Engineer: The binder covers a helical face near the start of its target, plus a short strand and nearby loops. The target is a DUF2007 domain-containing protein from Streptomyces, possibly just one domain of it.

Target sequence: MATDTEAAAQQADAFMAGKKKADDTAFMFGRVLAEMGIQVGDPDAWPQLMGRSSLSGEPSLFLGTVPLPTARKLIDALLYAESAQRRQRDQGHDA

Starting minibinder: SSFIDILIDKAIERIEELLKDYFDDEEVIGLAIYVESKLLLFVKKGGSDPEAVVKLAVPLLDEVASFTPYRRAKRLFEKRVRELKRKLEEMVSQ

In silico complex, binder last:
């Protein structure tokens, strides 16, 4: 049975793993946003984007409040991507 | 129960004070516990030298510093972490 200190260290290791996973994901997301012309940290584009972890190590992203023009850019990009994927599947499937 | 326990407590208080400017309350708790638990485990395994405890805290603080979300805030955060490391080293140098 682990001691109280060893148990705390194990829980903290789980938190750090979750935090690292969330931070890596936020970095990847920020890179994709930058390719779309959306700069994280710009209050007119995407003010805050960061990785978060619960104390138990459950990773998540904090997206904050995103201005509506930026949200529109995301919607348009997602609709374009979905349409392109449908065309690719239809062409390959029909071929 | 010792100078090392007091040292660790004071170090964690300073770490929490710094972190609250950059992380939410739950993450401040998690990061602080991470550093504290590693230092306490070192002491439990016989590491009773205050200078050695601070030397272990330095790379732990580097891990914490890796999580700053903004480049500009990250540079300021990294500067404040360096200042904290220097202050901790001063606490054990007499």

Analyst: Every structure and outcome here is computed, not measured. Each candidate changes the binder and is compared with the template, the best design so far.

Engineer: Binder Leu31, in helix 2, rests on target Phe15, and loop residue Tyr70 on target Gln48. Would L31I with Y70F be predicted to outcompete the template?

Analyst: No, it would plausibly lose, and it has no reliable pose. Isoleucine branches closer to the backbone and phenylalanine lacks the hydroxyl; either could matter.

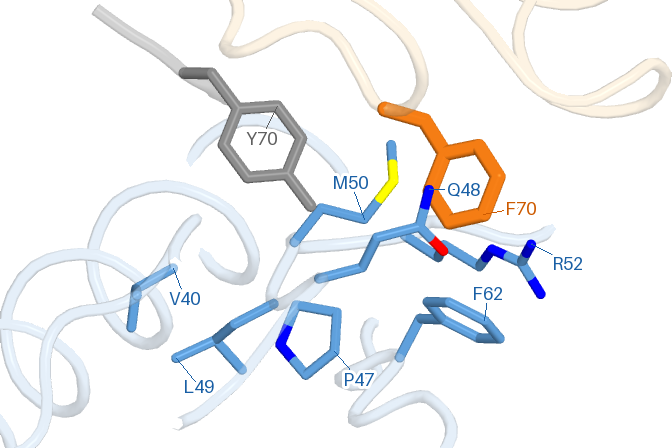
Y70F overlaid on the template's pose near target Gln48 and Met50, with the old side chain gray, the new orange and target residues blue. Each close-up shows one of several predicted models, with close polar atoms joined by dashes; some don't hold up in repeat predictions, and the text doesn't count them.

Engineer: Gly30 grazes target Phe15 and Leu55, next to Leu31 on Phe15. How do you classify the predicted effect of G30M with L31E on affinity?

Analyst: Strongly detrimental, with no dependable placement. Methionine may crowd a tight spot, or glutamate may put charge against an aromatic ring.

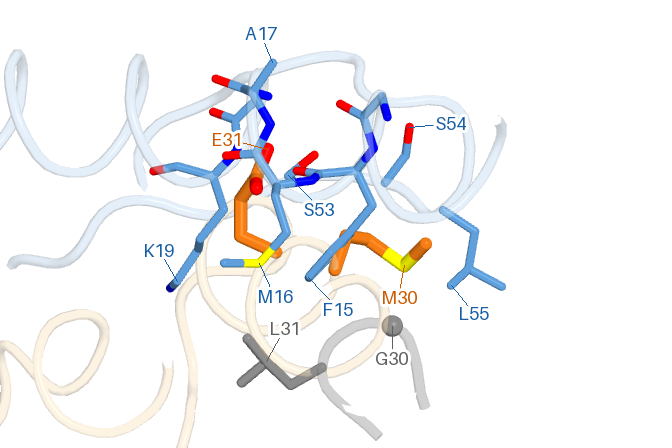
G30M and L31E overlaid on the template's pose near target Phe15 and Leu55.

Engineer: Glu27, in helix 2, lies against target Phe15, Lys19 and Arg52, forming a salt bridge with Lys19 and a hydrogen bond to the Ser53 backbone. What does E27Y do?

Analyst: It severely impairs predicted binding, leaving the pose uncertain. A bulky, neutral ring probably cannot reproduce those polar links.

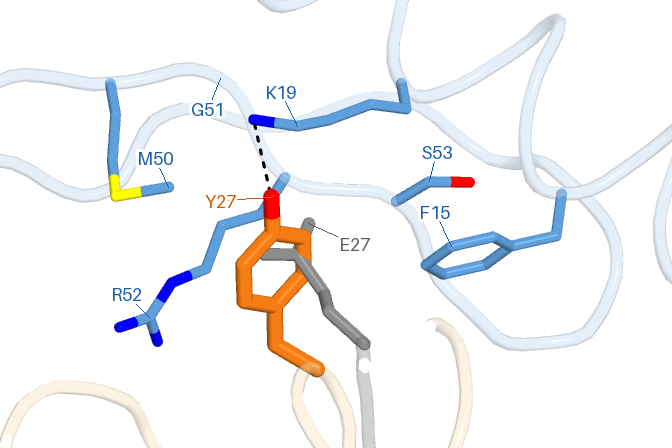
E27Y near target Phe15, Lys19, Arg52 and Ser53.

Engineer: Tyr34, further along that helix, covers target Ala12 and Met16. Is Y34S a predicted improvement?

Analyst: No, a large regression, without a trustworthy pose. Serine is likely too small to cover that hydrophobic patch.

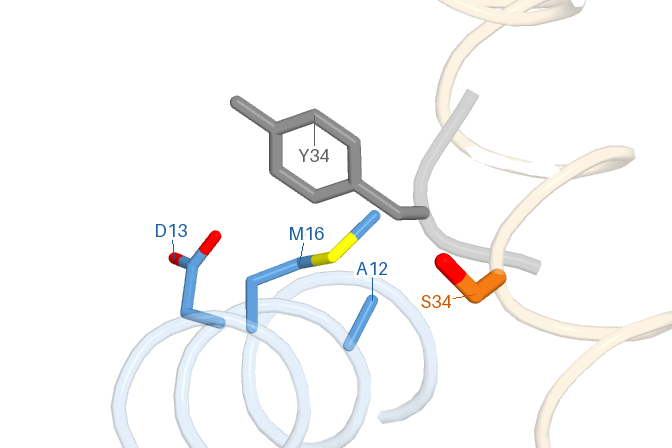
Y34S near target Ala12, Asp13 and Met16.

Engineer: Asp24, in the loop before helix 2, touches target Arg52 and forms a salt bridge with it. Is D24P predicted to be better, worse or the same?

Analyst: Far better, and it becomes the template. Pro24 still lies against Arg52, without the salt bridge. Binder Glu63 and Val64 now reach target Met16, and binder Thr68 hydrogen-bonds to target Asp23. Proline restricts the backbone, so it may hold the loop in a favorable shape.

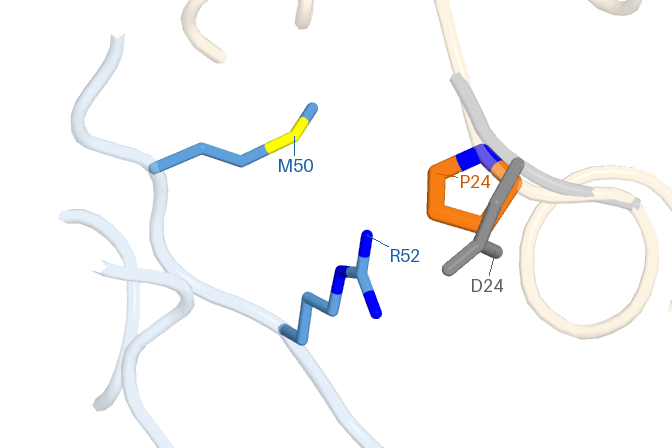
D24P near target Met50 and Arg52.

Engineer: Glu27 links to target Lys19 and Ser53, while loop residue Phe67 sits on target Met16, Lys19, Lys20 and Asp23. Would E27L with F67Y be expected to beat the new template?

Analyst: No, it would plausibly lose badly, and no clear pose emerges. Leucine cannot make glutamate's polar links, though the added hydroxyl at 67 may also interfere.

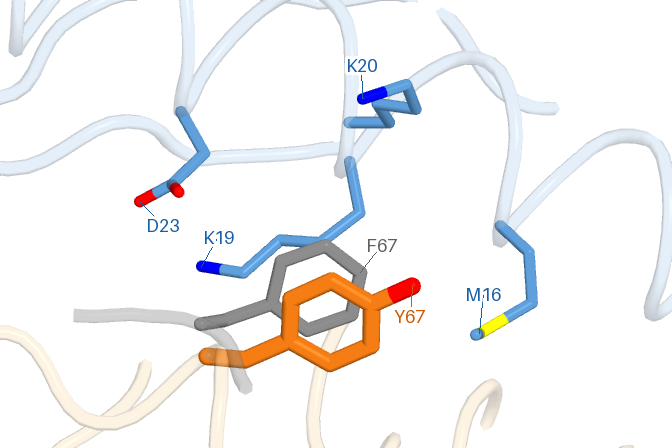
F67Y overlaid on the template's pose near target Met16, Lys19, Lys20 and Asp23.

Engineer: Arg72, in helix 4, has no consistent target contact. How would you class the modelled effect of R72V?

Analyst: Strongly detrimental. Val72 just brushes target Gln48, while binder Glu63 and Val64 leave target Met16. The local contacts don't explain so large a drop; valine's poor fit in helices might contribute.

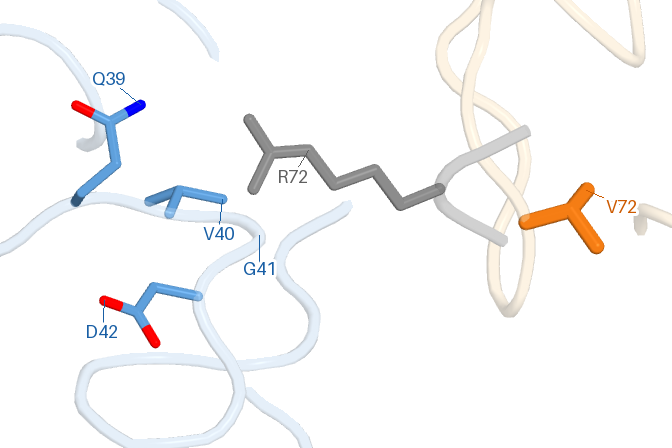
R72V near target Gln39, Val40, Gly41 and Asp42.

Engineer: In helix 2, Ile29 meets target Leu55, and Leu41 meets target Thr5 and Glu6. What do I29L and L41N do together?

Analyst: They greatly weaken predicted binding. Leu29 keeps its partner, but Asn41 makes no lasting contact. Binder Ser37, Lys44 and Val64 also lose their links to target Ala8, Thr3 and Met16, respectively. Polar asparagine may loosen that end of the helix, though I29L could share the blame.

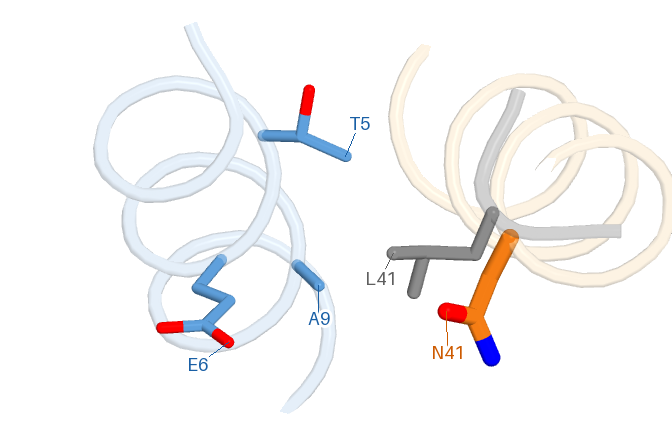
L41N near target Thr5, Glu6 and Ala9.

Engineer: Back to Tyr34, on target Ala12 and Met16. Does Y34M improve computed binding?

Analyst: No, it is a regression. Met34 touches both partners, but binder Val64 leaves Met16, and hydrogen bonds to target Thr3 and Asp23 disappear. A flexible chain probably replaces the broad ring only partly, consistent with serine's larger loss.

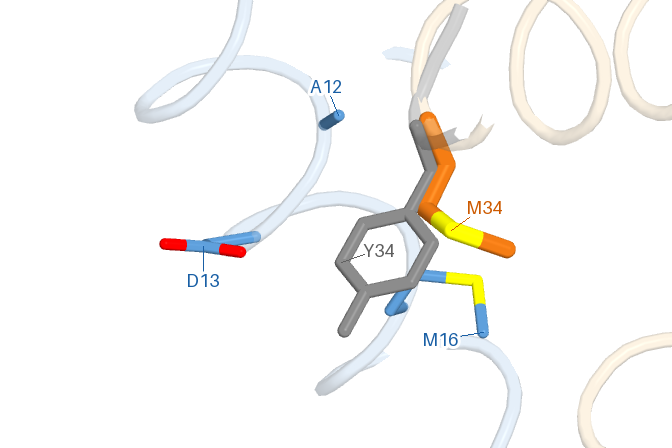
Y34M near target Ala12, Asp13 and Met16.

Engineer: Loop residue Pro69 skims target Met50. Where does P69G stand against the template?

Analyst: Worse, by prediction. Gly69 skims target Asp23 and Met50, and binder Val64 loses target Met16. Glycine may slacken the loop that carries Phe67.

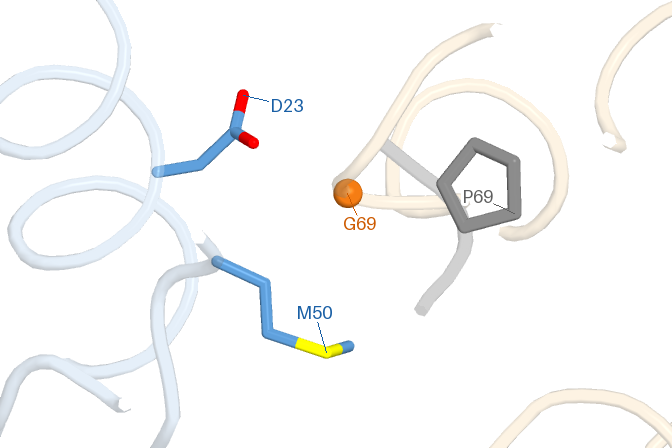
P69G near target Asp23 and Met50.

Engineer: Glu27 bonds to target Lys19 and Ser53, and Ser37, in helix 2, nestles against target Ala8 and Ala9. Would E27L with S37P outcompete the template?

Analyst: No, it is predicted to lose heavily, with no settled pose. Leucine removes the polar links and proline may distort the helix; their effects can't be separated.

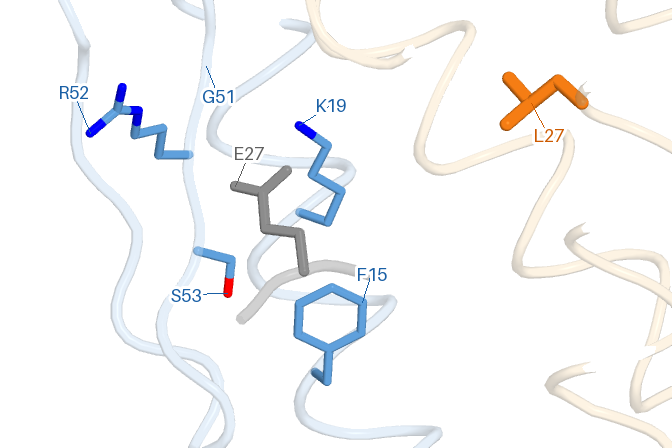
E27L overlaid on the template's pose near target Phe15, Lys19 and Ser53.

Engineer: Loop residue Phe23 leans on target Lys19 and Met50, and Tyr34 on target Ala12 and Met16. Is F23D with Y34F enhancing, neutral or detrimental?

Analyst: Very detrimental in the prediction, and the placement is unreliable. Trading a ring for a small acid is the more drastic change, but losing tyrosine's hydroxyl could matter too.

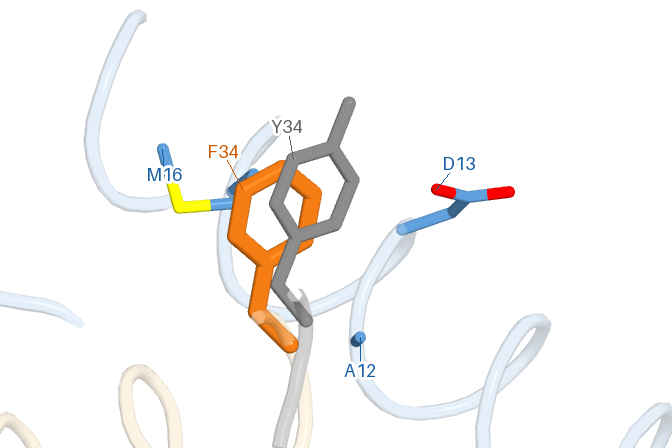
Y34F near target Ala12, Asp13 and Met16.

Engineer: Ser37 sits against target Ala8 and Ala9. What does S37Y do on its own?

Analyst: It impairs modelled binding. Tyr37 keeps only Ala9, and binder Lys44 loses its hydrogen bond to target Thr3. The helices probably pass too closely here for a large ring.

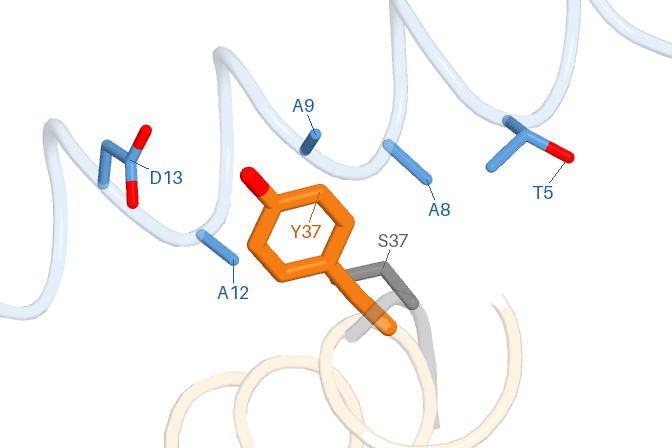
S37Y near target Thr5, Ala8, Ala9 and Ala12.

Engineer: Take Glu27, with its salt bridge to target Lys19, and Ser37, on target Ala8 and Ala9. Is E27Q with S37H an improvement?

Analyst: No, a predicted regression. Gln27 keeps the bond to target Ser53, but its link to Lys19 becomes a hydrogen bond. His37 touches both alanines. Binder Phe23, Glu26 and Thr68 lose links to target Lys19, Ser54 and Asp23, respectively. Lost charge, added bulk or both may be responsible.

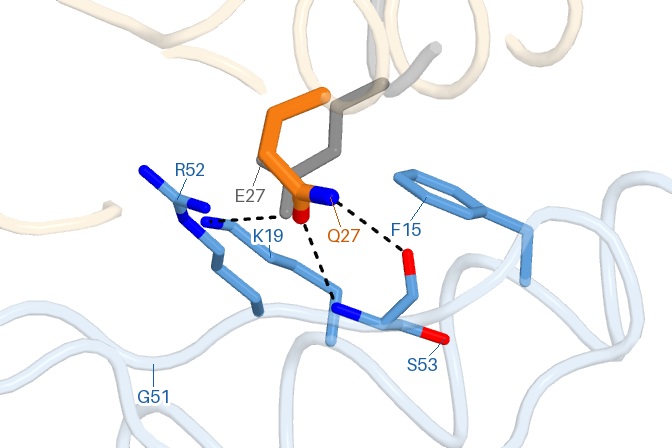
E27Q near target Phe15, Lys19, Arg52 and Ser53.

Engineer: In helix 2, Ile33 hardly reaches target Ala8 and Ala12, and Lys38 forms a salt bridge with target Asp13. Is I33L with K38R expected to be better, worse or the same?

Analyst: Better, and both changes join the template. Leu33 fits against target Ala8, Gln11 and Ala12, and Arg38 keeps the salt bridge. Binder Glu63 leaves target Met16, and Thr68 loses its hydrogen bonds to target Asp23. Leucine's fuller packing may outweigh those losses, but neither change is tested alone.

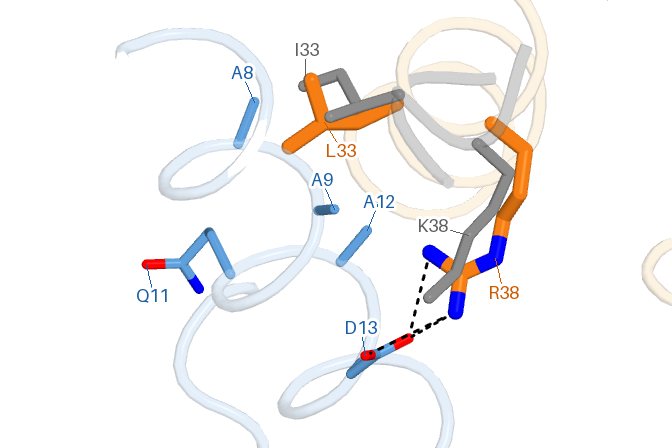
I33L and K38R near target Ala8, Gln11, Ala12 and Asp13.

Engineer: Leu33 now covers target Ala8, Gln11 and Ala12, and Ile29 touches target Leu55. Would I29L with L33W come out ahead?

Analyst: No, it is predicted to fall far behind. Leu29 retains Leu55, while Trp33 keeps Gln11 and Ala12 but loses Ala8. Tryptophan may be too large, although I29L appears in both of these heavy losses, here and with L41N.

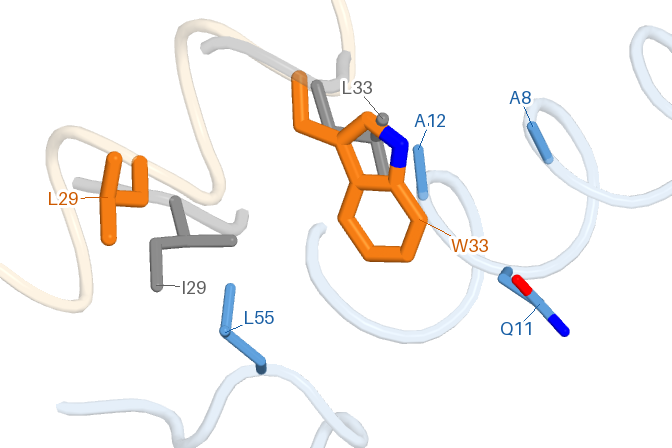
L33W and I29L near target Ala8, Gln11, Ala12 and Leu55.

Engineer: Leu31 rests on target Phe15. How do you classify L31V?

Analyst: Strongly detrimental to predicted affinity. Val31 still touches Phe15. Binder Phe67 loses target Asp23, while Thr68 gains a backbone hydrogen bond to it. A shorter side chain that branches near the backbone may fit poorly, in keeping with the earlier isoleucine candidate.

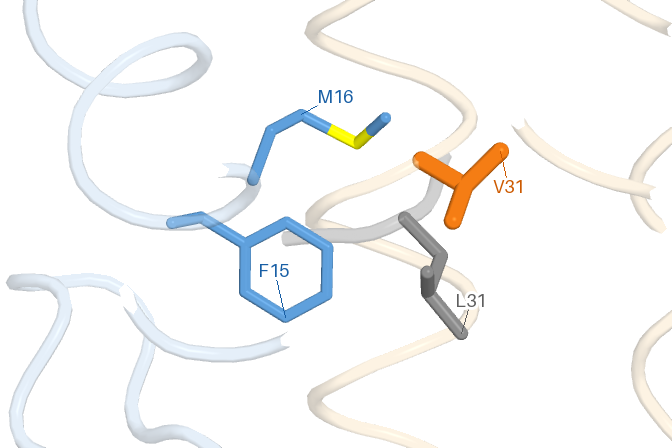
L31V near target Phe15 and Met16.

Engineer: Phe23 lies on target Lys19 and Met50. What does F23A do to binding?

Analyst: It sharply impairs predicted binding, and no convincing pose remains. The ring probably supplies needed packing against methionine and lysine's hydrocarbon stem, which neither alanine nor aspartate could provide.

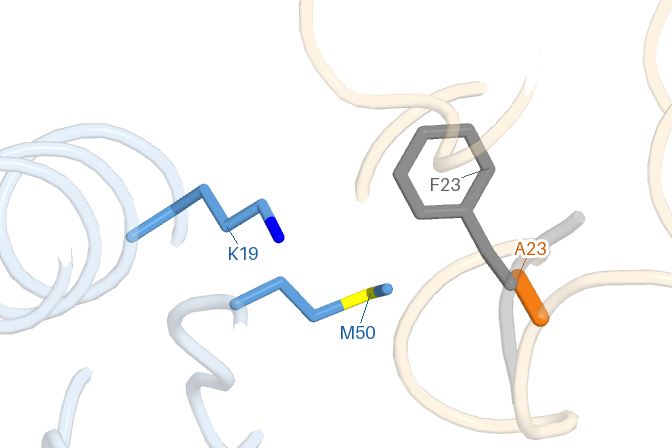
F23A near target Lys19 and Met50.

Engineer: Which design is best overall?

Analyst: The template carrying D24P, I33L and K38R. It is predicted to bind far better than the start, with a confidently modelled interface.

Final sequence: SSFIDILIDKAIERIEELLKDYFPDEEVIGLALYVESRLLLFVKKGGSDPEAVVKLAVPLLDEVASFTPYRRAKRLFEKRVRELKRKLEEMVSQ

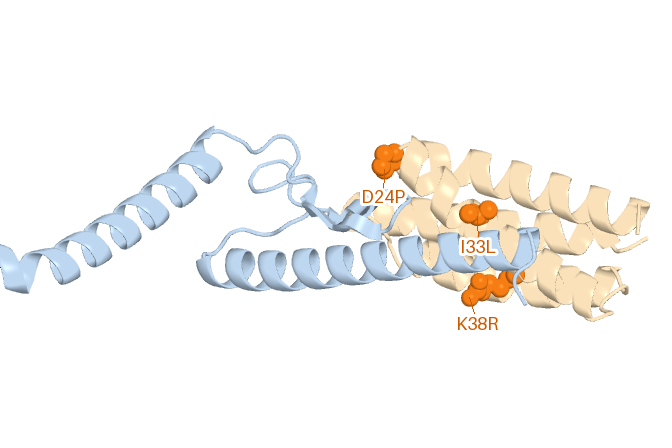
The final complex, with the target pale blue, the binder pale orange and side chains that differ from the start as orange spheres.

Engineer: So what does this target want from a binder?

Analyst: The predictions favor hydrophobic cover along the target helix: binder Leu31 on target Phe15, Tyr34 on Ala12 and Met16, and a small Ser37 against Ala8 and Ala9. Leu33 and Leu41 extend that cover, though the evidence for them comes from paired changes. In the binder's loops, aromatic Phe23 and Phe67 flank target Lys19, and proline is favored at 24 and 69.

The favored polar links are binder Glu27 to target Lys19 and the Ser53 backbone, and a positive side chain at binder 38 to target Asp13. The predictions argue against shrinking binder positions 23, 31 or 34, putting rings at 27 or 37, or assuming that a residue with no steady target contact, such as Arg72, is free to change.